Replacements in a minibinder directed at the acyltransferase YncA

A histidine on an exposed helix is the most distinctive residue of this site, because it can offer both a ring to pack against and a polar group to bond with. It belongs to L-amino acid N-acyltransferase YncA from Bacillus, the target of the 63-residue minibinder examined here. The structures and every effect on binding come from a prediction model's assessment of the interface; nothing is measured.

Target sequence: MEIRVAQANDIDAIASVHIQSWRETYKGIVLDEVLDGLNMPQKIAQWTHILKQQEEHGNGQILVASIDGKIVGFAHFSKERTGHYDIDGELTTIYILKEYHRTGIGTALFRQGLDYLQSHSFKSMLVWVLADNPFKLFYESFQPVEADRQKFNIGTKVHEEIAYAWRDLSKLIERVG
Starting binder sequence: MDDDDDDFYLLSAYELEYGDDIWYFFFVKDKRGREYLFQLVYDKETGEFTFSIYSYFDYLDFV

In silico complex, binder last:
């Protein structure tokens, strides 16, 4: 298993993992029509744009996890997007193909992203997670605080998302190990 | 130069040919700093365009 910074030729694989992982994670939670509407052109454009922000403005880092030359997971860490929470960093996205869950890949991506934030003088981090996402337990195992909770629509269905936060990034890094 | 009260500043633009369609994406920022994706899809067989606007956060709220 290799964890590394994403490059332009990784974008198609990142987009594919994103779509597949969403369908795997949110089946039975998010409306089927939303999941069926996920498309490669849009995800490619999004990750291309995000990579450009990383390269041109030094904002954020996309990490990929590779096994035998296949990208099986990715994560993105950046400045906190809103400025509303007195929290300077954010884990915006982390997804791993379901068949590679519980292999330590998620922890490895998480740790390397935290190292990126620390090396760039970030002191804190938050992550937004859907309240019905069972993988929120991963974050909870590192003893976050709940910084906010919001309702919003995905398609026509109302969902709730939770902002988990760590106000002392160094202590989070120690917990992750 | 601004042209209207609904000014958007272009951050990046991408064009992708995918199947029988041409996809155009415009990542934009309004004057308050909120980011959006303007998406235009041209169906080469019918000659029709479909335009959609997405809040950028709609894609990154689900970790």
């Amino acid at each position: 298993m290799e964890i590394r910074v994403a490059q332009a030729n990784d974008i198609d694989a990142i987009a594919s993992v994103h779509i597949q992982s969403w369908r795997e994670t949110y089946k039975g939670i998010v409306l089927d029509e939303v999941l069926d509407g996920l498309n490669m052109p849009q995800k490619i454009a999004q990750w291309t744009h995000i990579l450009k922000q990383q390269e041109e403005h030094g904002n954020g880092q996309i990490l990929v996890a590779s096994i035998d030359g296949k990208i099986v997971g990715f994560a993105h860490f950046s400045k906190e997007r809103t400025g509303h929470y007195d929290i300077d960093g954010e884990l915006t996205t982390i997804y791993i193909l379901k068949e590679y869950h519980r292999t330590g890949i998620g922890t490895a991506l998480f740790r390397q992203g935290l190292d990126y934030l620390q090396s760039h003088s970030f002191k804190s981090m938050l992550v937004w997670v859907l309240a019905d996402n069972p993988f929120k337990l991963f974050y909870e195992s590192f003893q976050p605080v709940e910084a906010d909770r919001q309702k919003f629509n995905i398609g026509t269905k109302v969902h709730e998302e939770i902002a988990y936060a760590w106000r002392d990034l160094s202590k989070l890094i120690e917990r992750v190990g | 130069m601004d042209d209207d009260d609904d000014d958007f500043y272009l951050l990046s633009a991408y064009e992708l040919e995918y199947g029988d369609d041409i996809w155009y994406f415009f990542f934009v920022k309004d004057k308050r700093g909120r980011e959006y994706l303007f998406q235009l899809v041209y169906d080469k067989e019918t000659g029709e365009f479909t335009f959609s606007i997405y809040s950028y956060f709609d894609y990154l709220d689900f970790v």

The histidine is target H49. In the starting model, binder residues L11, Y14 and F27 rest against it, and S12 forms a hydrogen bond with it. Along the same helical surface, binder L16, Y18, W23 and F25 cover target P41 and its neighbors. At the other end of the binder, D61 sits near target E161, F62 touches target L130 and F152, and V63 lies among T93, I94, V127 and Y139. Each mutant below is compared with the baseline, the best design so far.

Note: the replacements Y14V, D61R and F62R are together expected to strengthen the complex with the target. On strand 1, Y14 touches T48 and H49, whereas V14 touches A45 and T48. In the C-terminal helix, D61 places a negative charge near negative E161; R61 forms a salt bridge with it. In the tail, R62 gives up L130 and F152 but also pairs with E161. Exchanging repulsion for attraction plausibly helps, though the three effects are not separated. This mutant becomes the baseline.

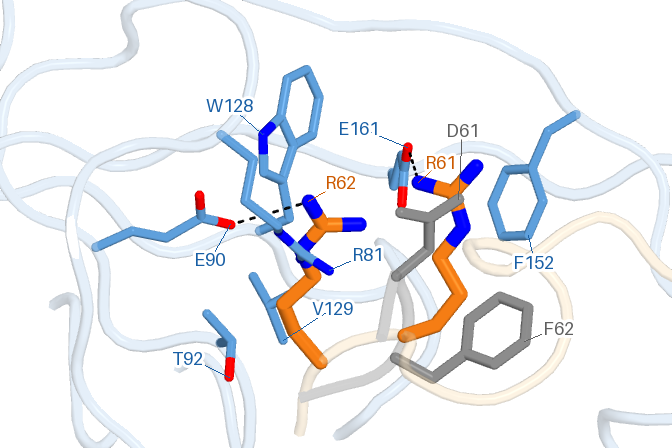
Close-up of F62R and D61R, with old side chains gray, new ones orange and target residues, including E161 and F152, blue. Throughout, dashed lines are the polar contacts of just the one model drawn; the text follows the consensus of the predictions, so the two can differ.

For the F25N, Y59D and L60H variant, binding to the target probably deteriorates. On strand 2, F25 covers P41, Q42 and A45, while N25 keeps only A45. In the helix, Y59 loses L38 and K43 on becoming D59, which has no steady contact, and position 60 exchanges W47 and I50 for W128. The smaller, more polar side chains probably cover the nonpolar surface less well. The baseline is kept.

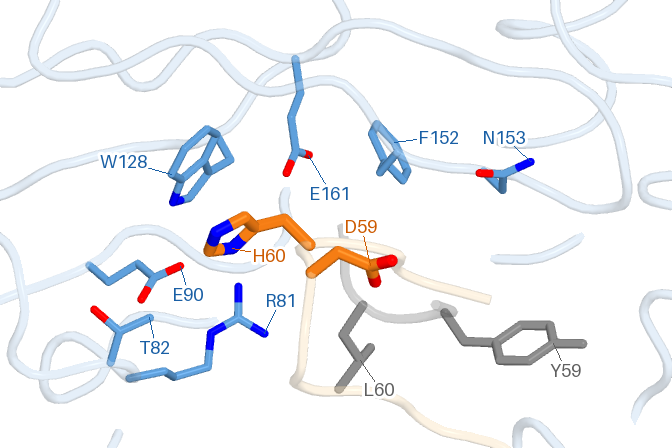
Close-up of L60H and Y59D, the old binder laid onto the new pose, with target residues including R81, W128 and E161.

Upon replacement of L11 by V, F27 by L and Y54 by V, the modelled complex forms less readily. V11 loses H49 and only grazes Q53. L27 retains H49 but loses A45 and Q46, which F27 also covers. On strand 4, V54 gains a firmer contact with Q42, while L37 loses its own. The reduced size at positions 11 and 27 may account for the loss, but the replacements are not tested separately. The baseline stands.

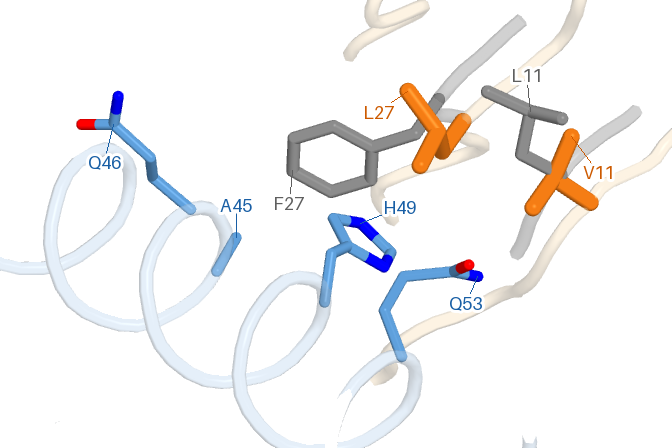
Close-up of F27L and L11V, with target residues A45, Q46, H49 and Q53.

Taken together, L16F, F25E and L37F appear to disfavor binding strongly in the predictions. In the baseline, L16 rests on P41 and I44, F25 on P41, Q42 and A45, and L37 on Q42. The mutant has no reliably modelled placement, so its new contacts cannot be read. A negative charge at position 25, facing a largely nonpolar patch, is one plausible cause; the larger ring at position 16 may be another. The baseline is unchanged.

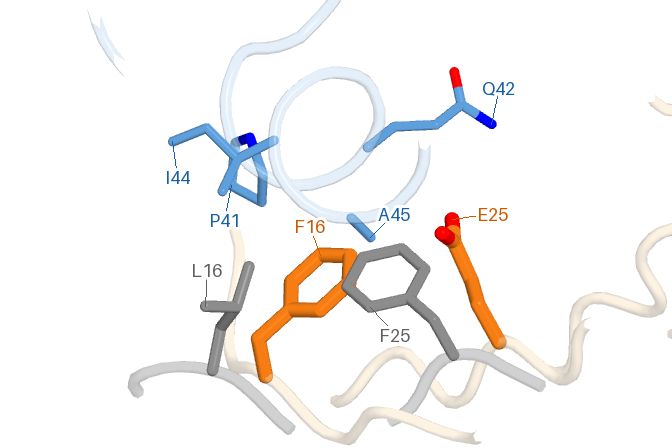
Close-up of F25E and L16F, with target residues P41, Q42, I44 and A45.

Note: Q39E, R61K and V63F are together expected to leave the complex with the target about as strong as before. On strand 3, E39 keeps the hydrogen bond to Q42. K61 loses the salt bridge with E161, touches I50 and lies near R81, a like charge. F63 exchanges I94, F135 and a backbone hydrogen bond to N133 for contacts with W22, F152 and I154. The added nonpolar contact may offset the lost ion pair. The mutant is not carried forward.

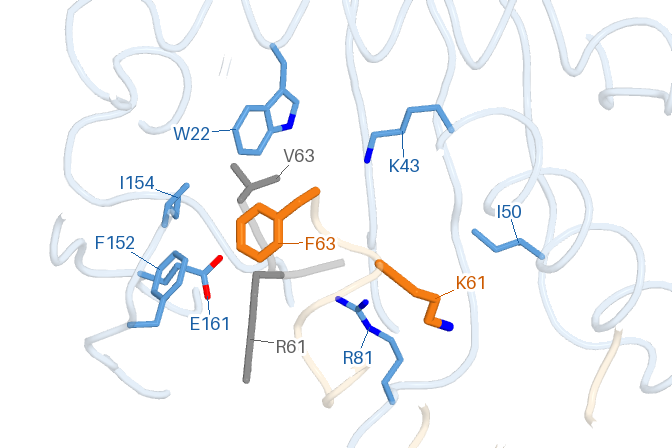
Close-up of V63F and R61K, the old binder laid onto the new pose, with target residues including W22, R81, F152 and E161.

For the W23F, L60A and R62E variant, binding to the target probably deteriorates. F23 still rests on P41 but loses N39. A60 gives up W47 and I50, leaving a backbone hydrogen bond to R81. E62 exchanges the salt bridge with E161 for one with K43, and the backbone bond to Y95 disappears. Alanine's small size may leave the surface near position 60 uncovered, although no single replacement can be blamed. The baseline is kept.

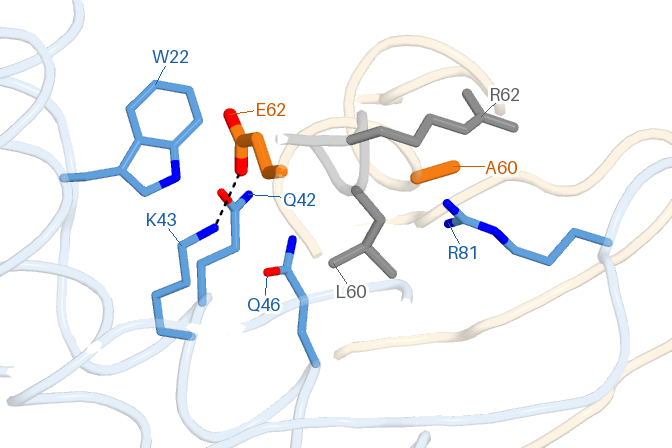
Close-up of R62E and L60A, the old binder laid onto the new pose, with target residues including W22, K43, Q46 and R81.

Upon replacement of L11 by Y, L16 by R and L60 by Q, the modelled complex forms far less readily. The baseline leucines touch H49, P41 with I44, and W47 with I50, respectively. Again the mutant's placement is too uncertain for its contacts to be read. The charge of R16 against nonpolar P41 and I44 is a plausible problem, but the other two replacements may contribute. The baseline stands.

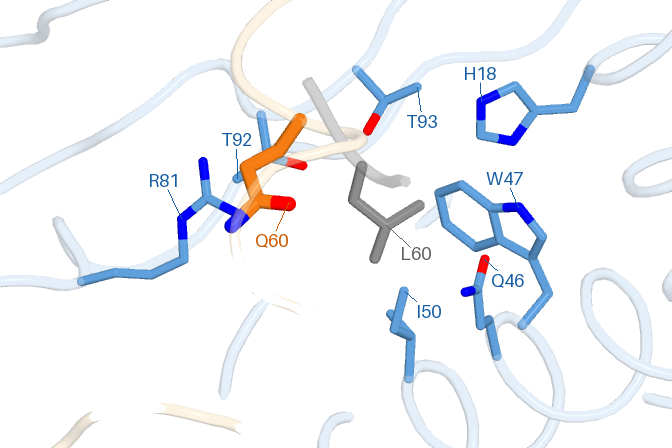
Close-up of L60Q, with target residues including Q46, W47, I50 and R81.

Taken together, S12T, L60F and V63F appear to favor binding in the predictions. T12 keeps the hydrogen bond to H49 and adds contacts with H49 and K52. F60 moves from W47 and I50 to H49, and F63 reaches L130 and F152 with a backbone hydrogen bond to Y95. Y56 also gains a hydrogen bond to R81, while backbone bonds from A13 and R62 are lost. The larger side chains may provide more nonpolar contact. This mutant is the new baseline.

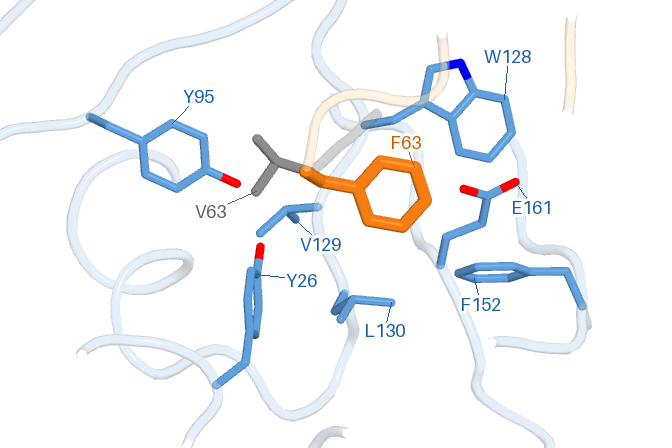
Close-up of V63F, the old binder laid onto the new pose, with target residues including Y95, L130, F152 and E161.

Note: L11F, V14I and F25Y are together expected to weaken the complex with the target greatly. F11 makes only marginal contact with H49 and K52. I14 keeps A45 and T48, and Y25 keeps P41, Q42 and A45 while adding a hydrogen bond to the backbone of Q42. Elsewhere, Y56 loses R81 and Y59 loses Q46. These modest changes do not explain so large a loss. The baseline is unchanged.

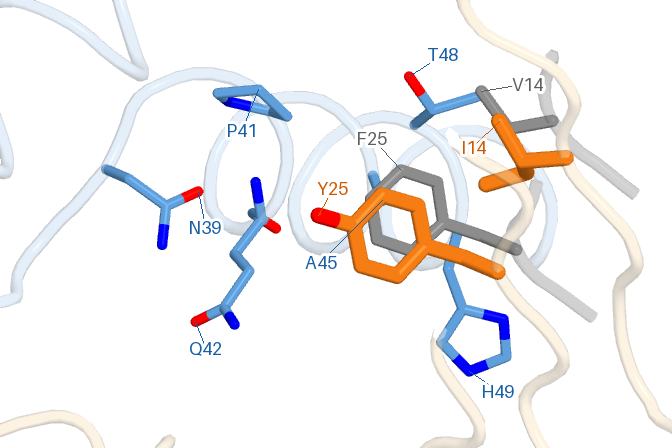
Close-up of F25Y and V14I, with target residues including P41, Q42, A45 and T48.

For the F63L variant, binding to the target probably persists almost unchanged. L63 keeps the backbone hydrogen bond to Y95 but exchanges L130 and F152 for H18. L11 gains a backbone bond to K52, while Y56 loses its bond to R81. Leucine is also nonpolar, which may be enough at this position in the tail. The mutant is not carried forward.

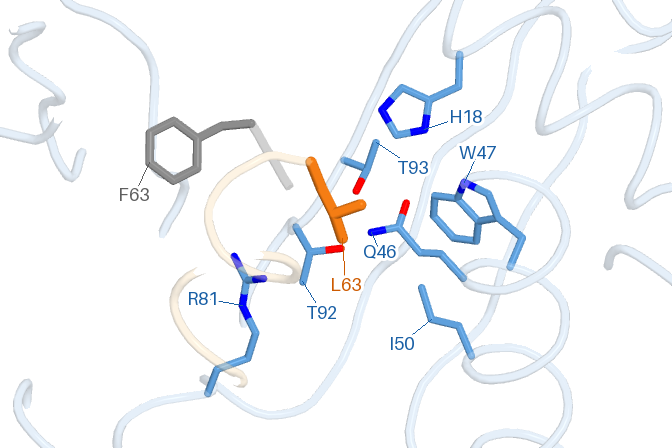
Close-up of F63L, the old binder laid onto the new pose, with target residues including H18, W47, I50 and R81.

Upon replacement of W23 by Y, F60 by W and F63 by N, the modelled complex forms about as readily. Y23 still rests on P41. W60 leaves H49 for Q46 and adds a backbone hydrogen bond to R81. N63 touches H18 and T93 and bonds with Q46, but Y59 loses its own contact with Q46. Positions 23 and 60 remain aromatic, which may help preserve the interface. The baseline is kept.

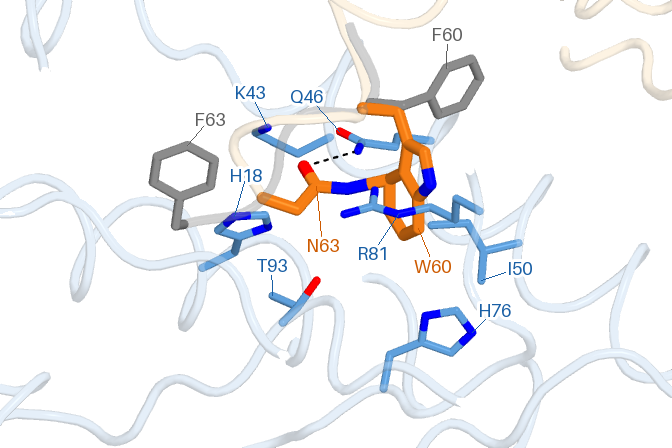
Close-up of F63N and F60W, the old binder laid onto the new pose, with target residues including H18, Q46, R81 and T93.

Taken together, T12W, Y56D and R61N appear to disfavor binding strongly in the predictions. W12 keeps its contacts with H49 and K52 and adds T48, but D56 loses the hydrogen bond to R81. Uncharged N61 cannot keep the salt bridge with E161; it touches I50 instead and forms a backbone bond to T93. The binder also shifts, and L11 loses H49. Because K61 gave up the same salt bridge at little predicted cost, that loss alone is a doubtful explanation. The baseline stands.

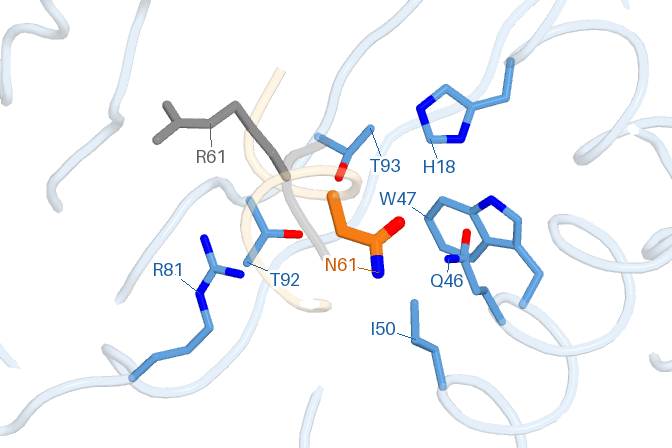
Close-up of R61N, the old binder laid onto the new pose, with target residues including H18, I50, R81 and T93.

Note: S55D is expected to strengthen the complex with the target. Position 55, on strand 4, has no steady target contact before or after the replacement. The binder nevertheless shifts: L11 gains a backbone hydrogen bond to K52, Y56 exchanges R81 for H49, and Y59 exchanges Q46 for a hydrogen bond to Q42. Any benefit must therefore be indirect, and the contacts do not show how it arises. This mutant becomes the baseline.

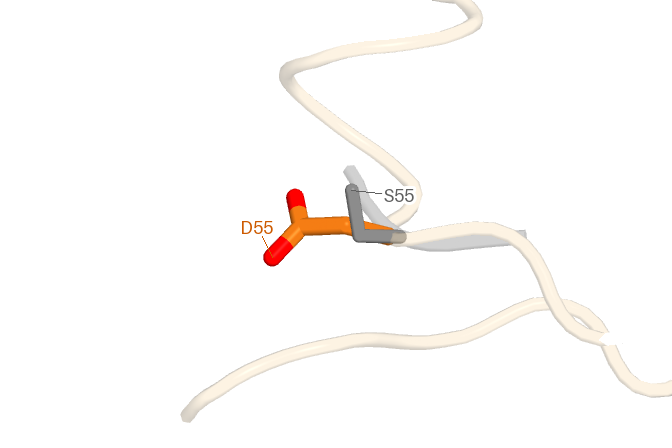
Close-up of S55D, where no target residue is close enough to be drawn.

For the F27P variant, binding to the target probably deteriorates greatly. F27, on strand 2, covers A45, Q46 and H49; P27 has no steady contact. The binder shifts, T12 loses its hydrogen bond to H49 and its contact with K52, and Y56 leaves H49. Proline's smaller side chain probably cannot fill the space left by the phenyl ring. The baseline is kept.

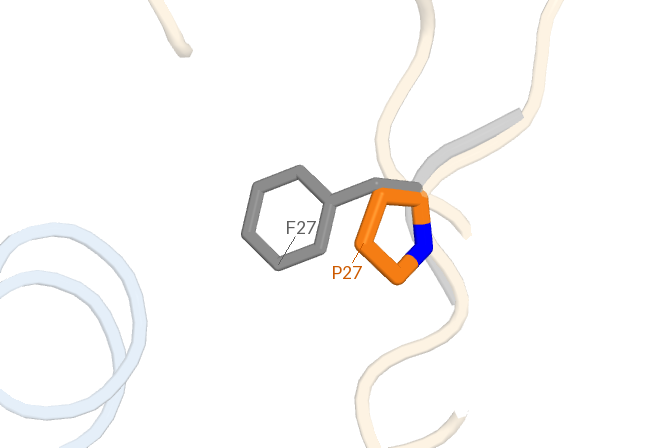
Close-up of F27P, the old binder laid onto the new pose, where no target residue is close enough to be drawn.

Upon replacement of F27 by H, the modelled complex forms far less readily. H27 only grazes H49 and loses A45 and Q46. L11 loses both H49 and its backbone bond to K52, and T12 retains less contact with H49. Histidine is aromatic but smaller and more polar than phenylalanine, so aromaticity alone is probably not enough here. The baseline is unchanged.

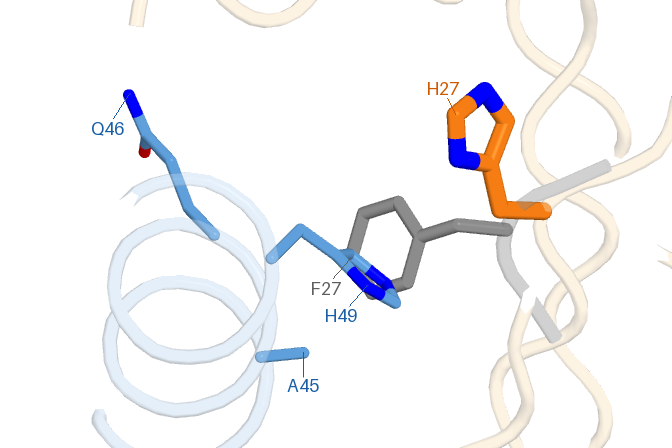
Close-up of F27H, with target residues A45, Q46 and H49.

Taken together, L11D, F60I and R62I appear to disfavor binding in the predictions. D11 keeps the baseline contacts and adds a salt bridge with K52 and a hydrogen bond to Q53. I60, however, exchanges Q46 for R81, and I62 loses F152 and the salt bridge with E161, leaving a backbone bond to W22. Isoleucine has no charge with which to pair with E161, which may outweigh the gains at position 11. The baseline stands.

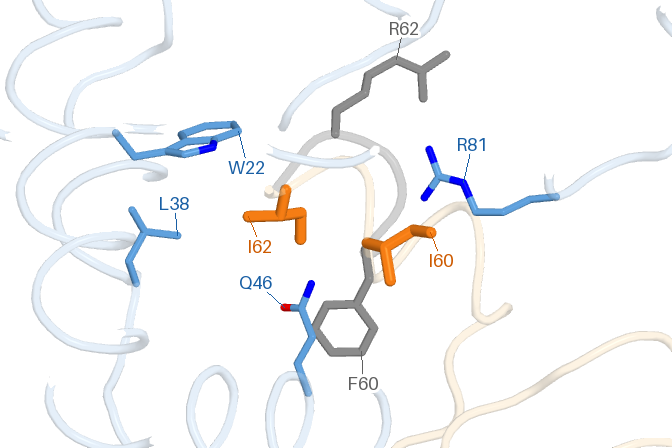
Close-up of R62I and F60I, the old binder laid onto the new pose, with target residues W22, L38, Q46 and R81.

The best design overall is therefore the S55D mutant, which also carries S12T, Y14V, L60F, D61R, F62R and V63F. Its predicted binding is far stronger than that of the starting design.

Final binder sequence: MDDDDDDFYLLTAVELEYGDDIWYFFFVKDKRGREYLFQLVYDKETGEFTFSIYDYFDYFRRF

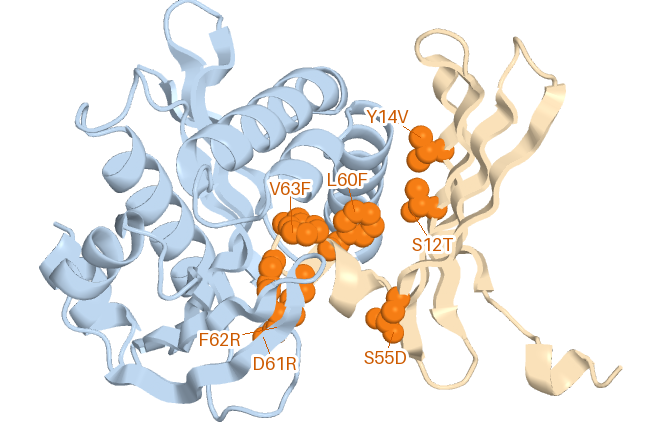
The whole final complex, with the target pale blue, the binder pale orange and the side chains that differ from the start shown as orange spheres.

The predictions favor a binder that lays a nonpolar strand surface over the target helix from P41 to H49. F27 is the clearest requirement: proline and histidine each fail there alone, and leucine appears in a weaker mutant. Phenylalanine at 25 and leucine at 11 and 16 also seem best retained, although their replacements were tested only in groups. Position 23 seems to suit an aromatic residue against P41, and threonine at 12 combines a hydrogen bond to H49 with added contact.

In the C-terminal helix, position 60 appears to favor a large, nonpolar aromatic side chain. Arginine at 61 and 62 suits negative E161, though lysine at 61 suggests that this pairing is not indispensable. Position 63 is more tolerant. The predictions advise against small or polar substitutes at 27, and more tentatively against charge at 16 or 25. S55D is a reminder that a residue without target contacts can still matter, for reasons the model's contacts leave open.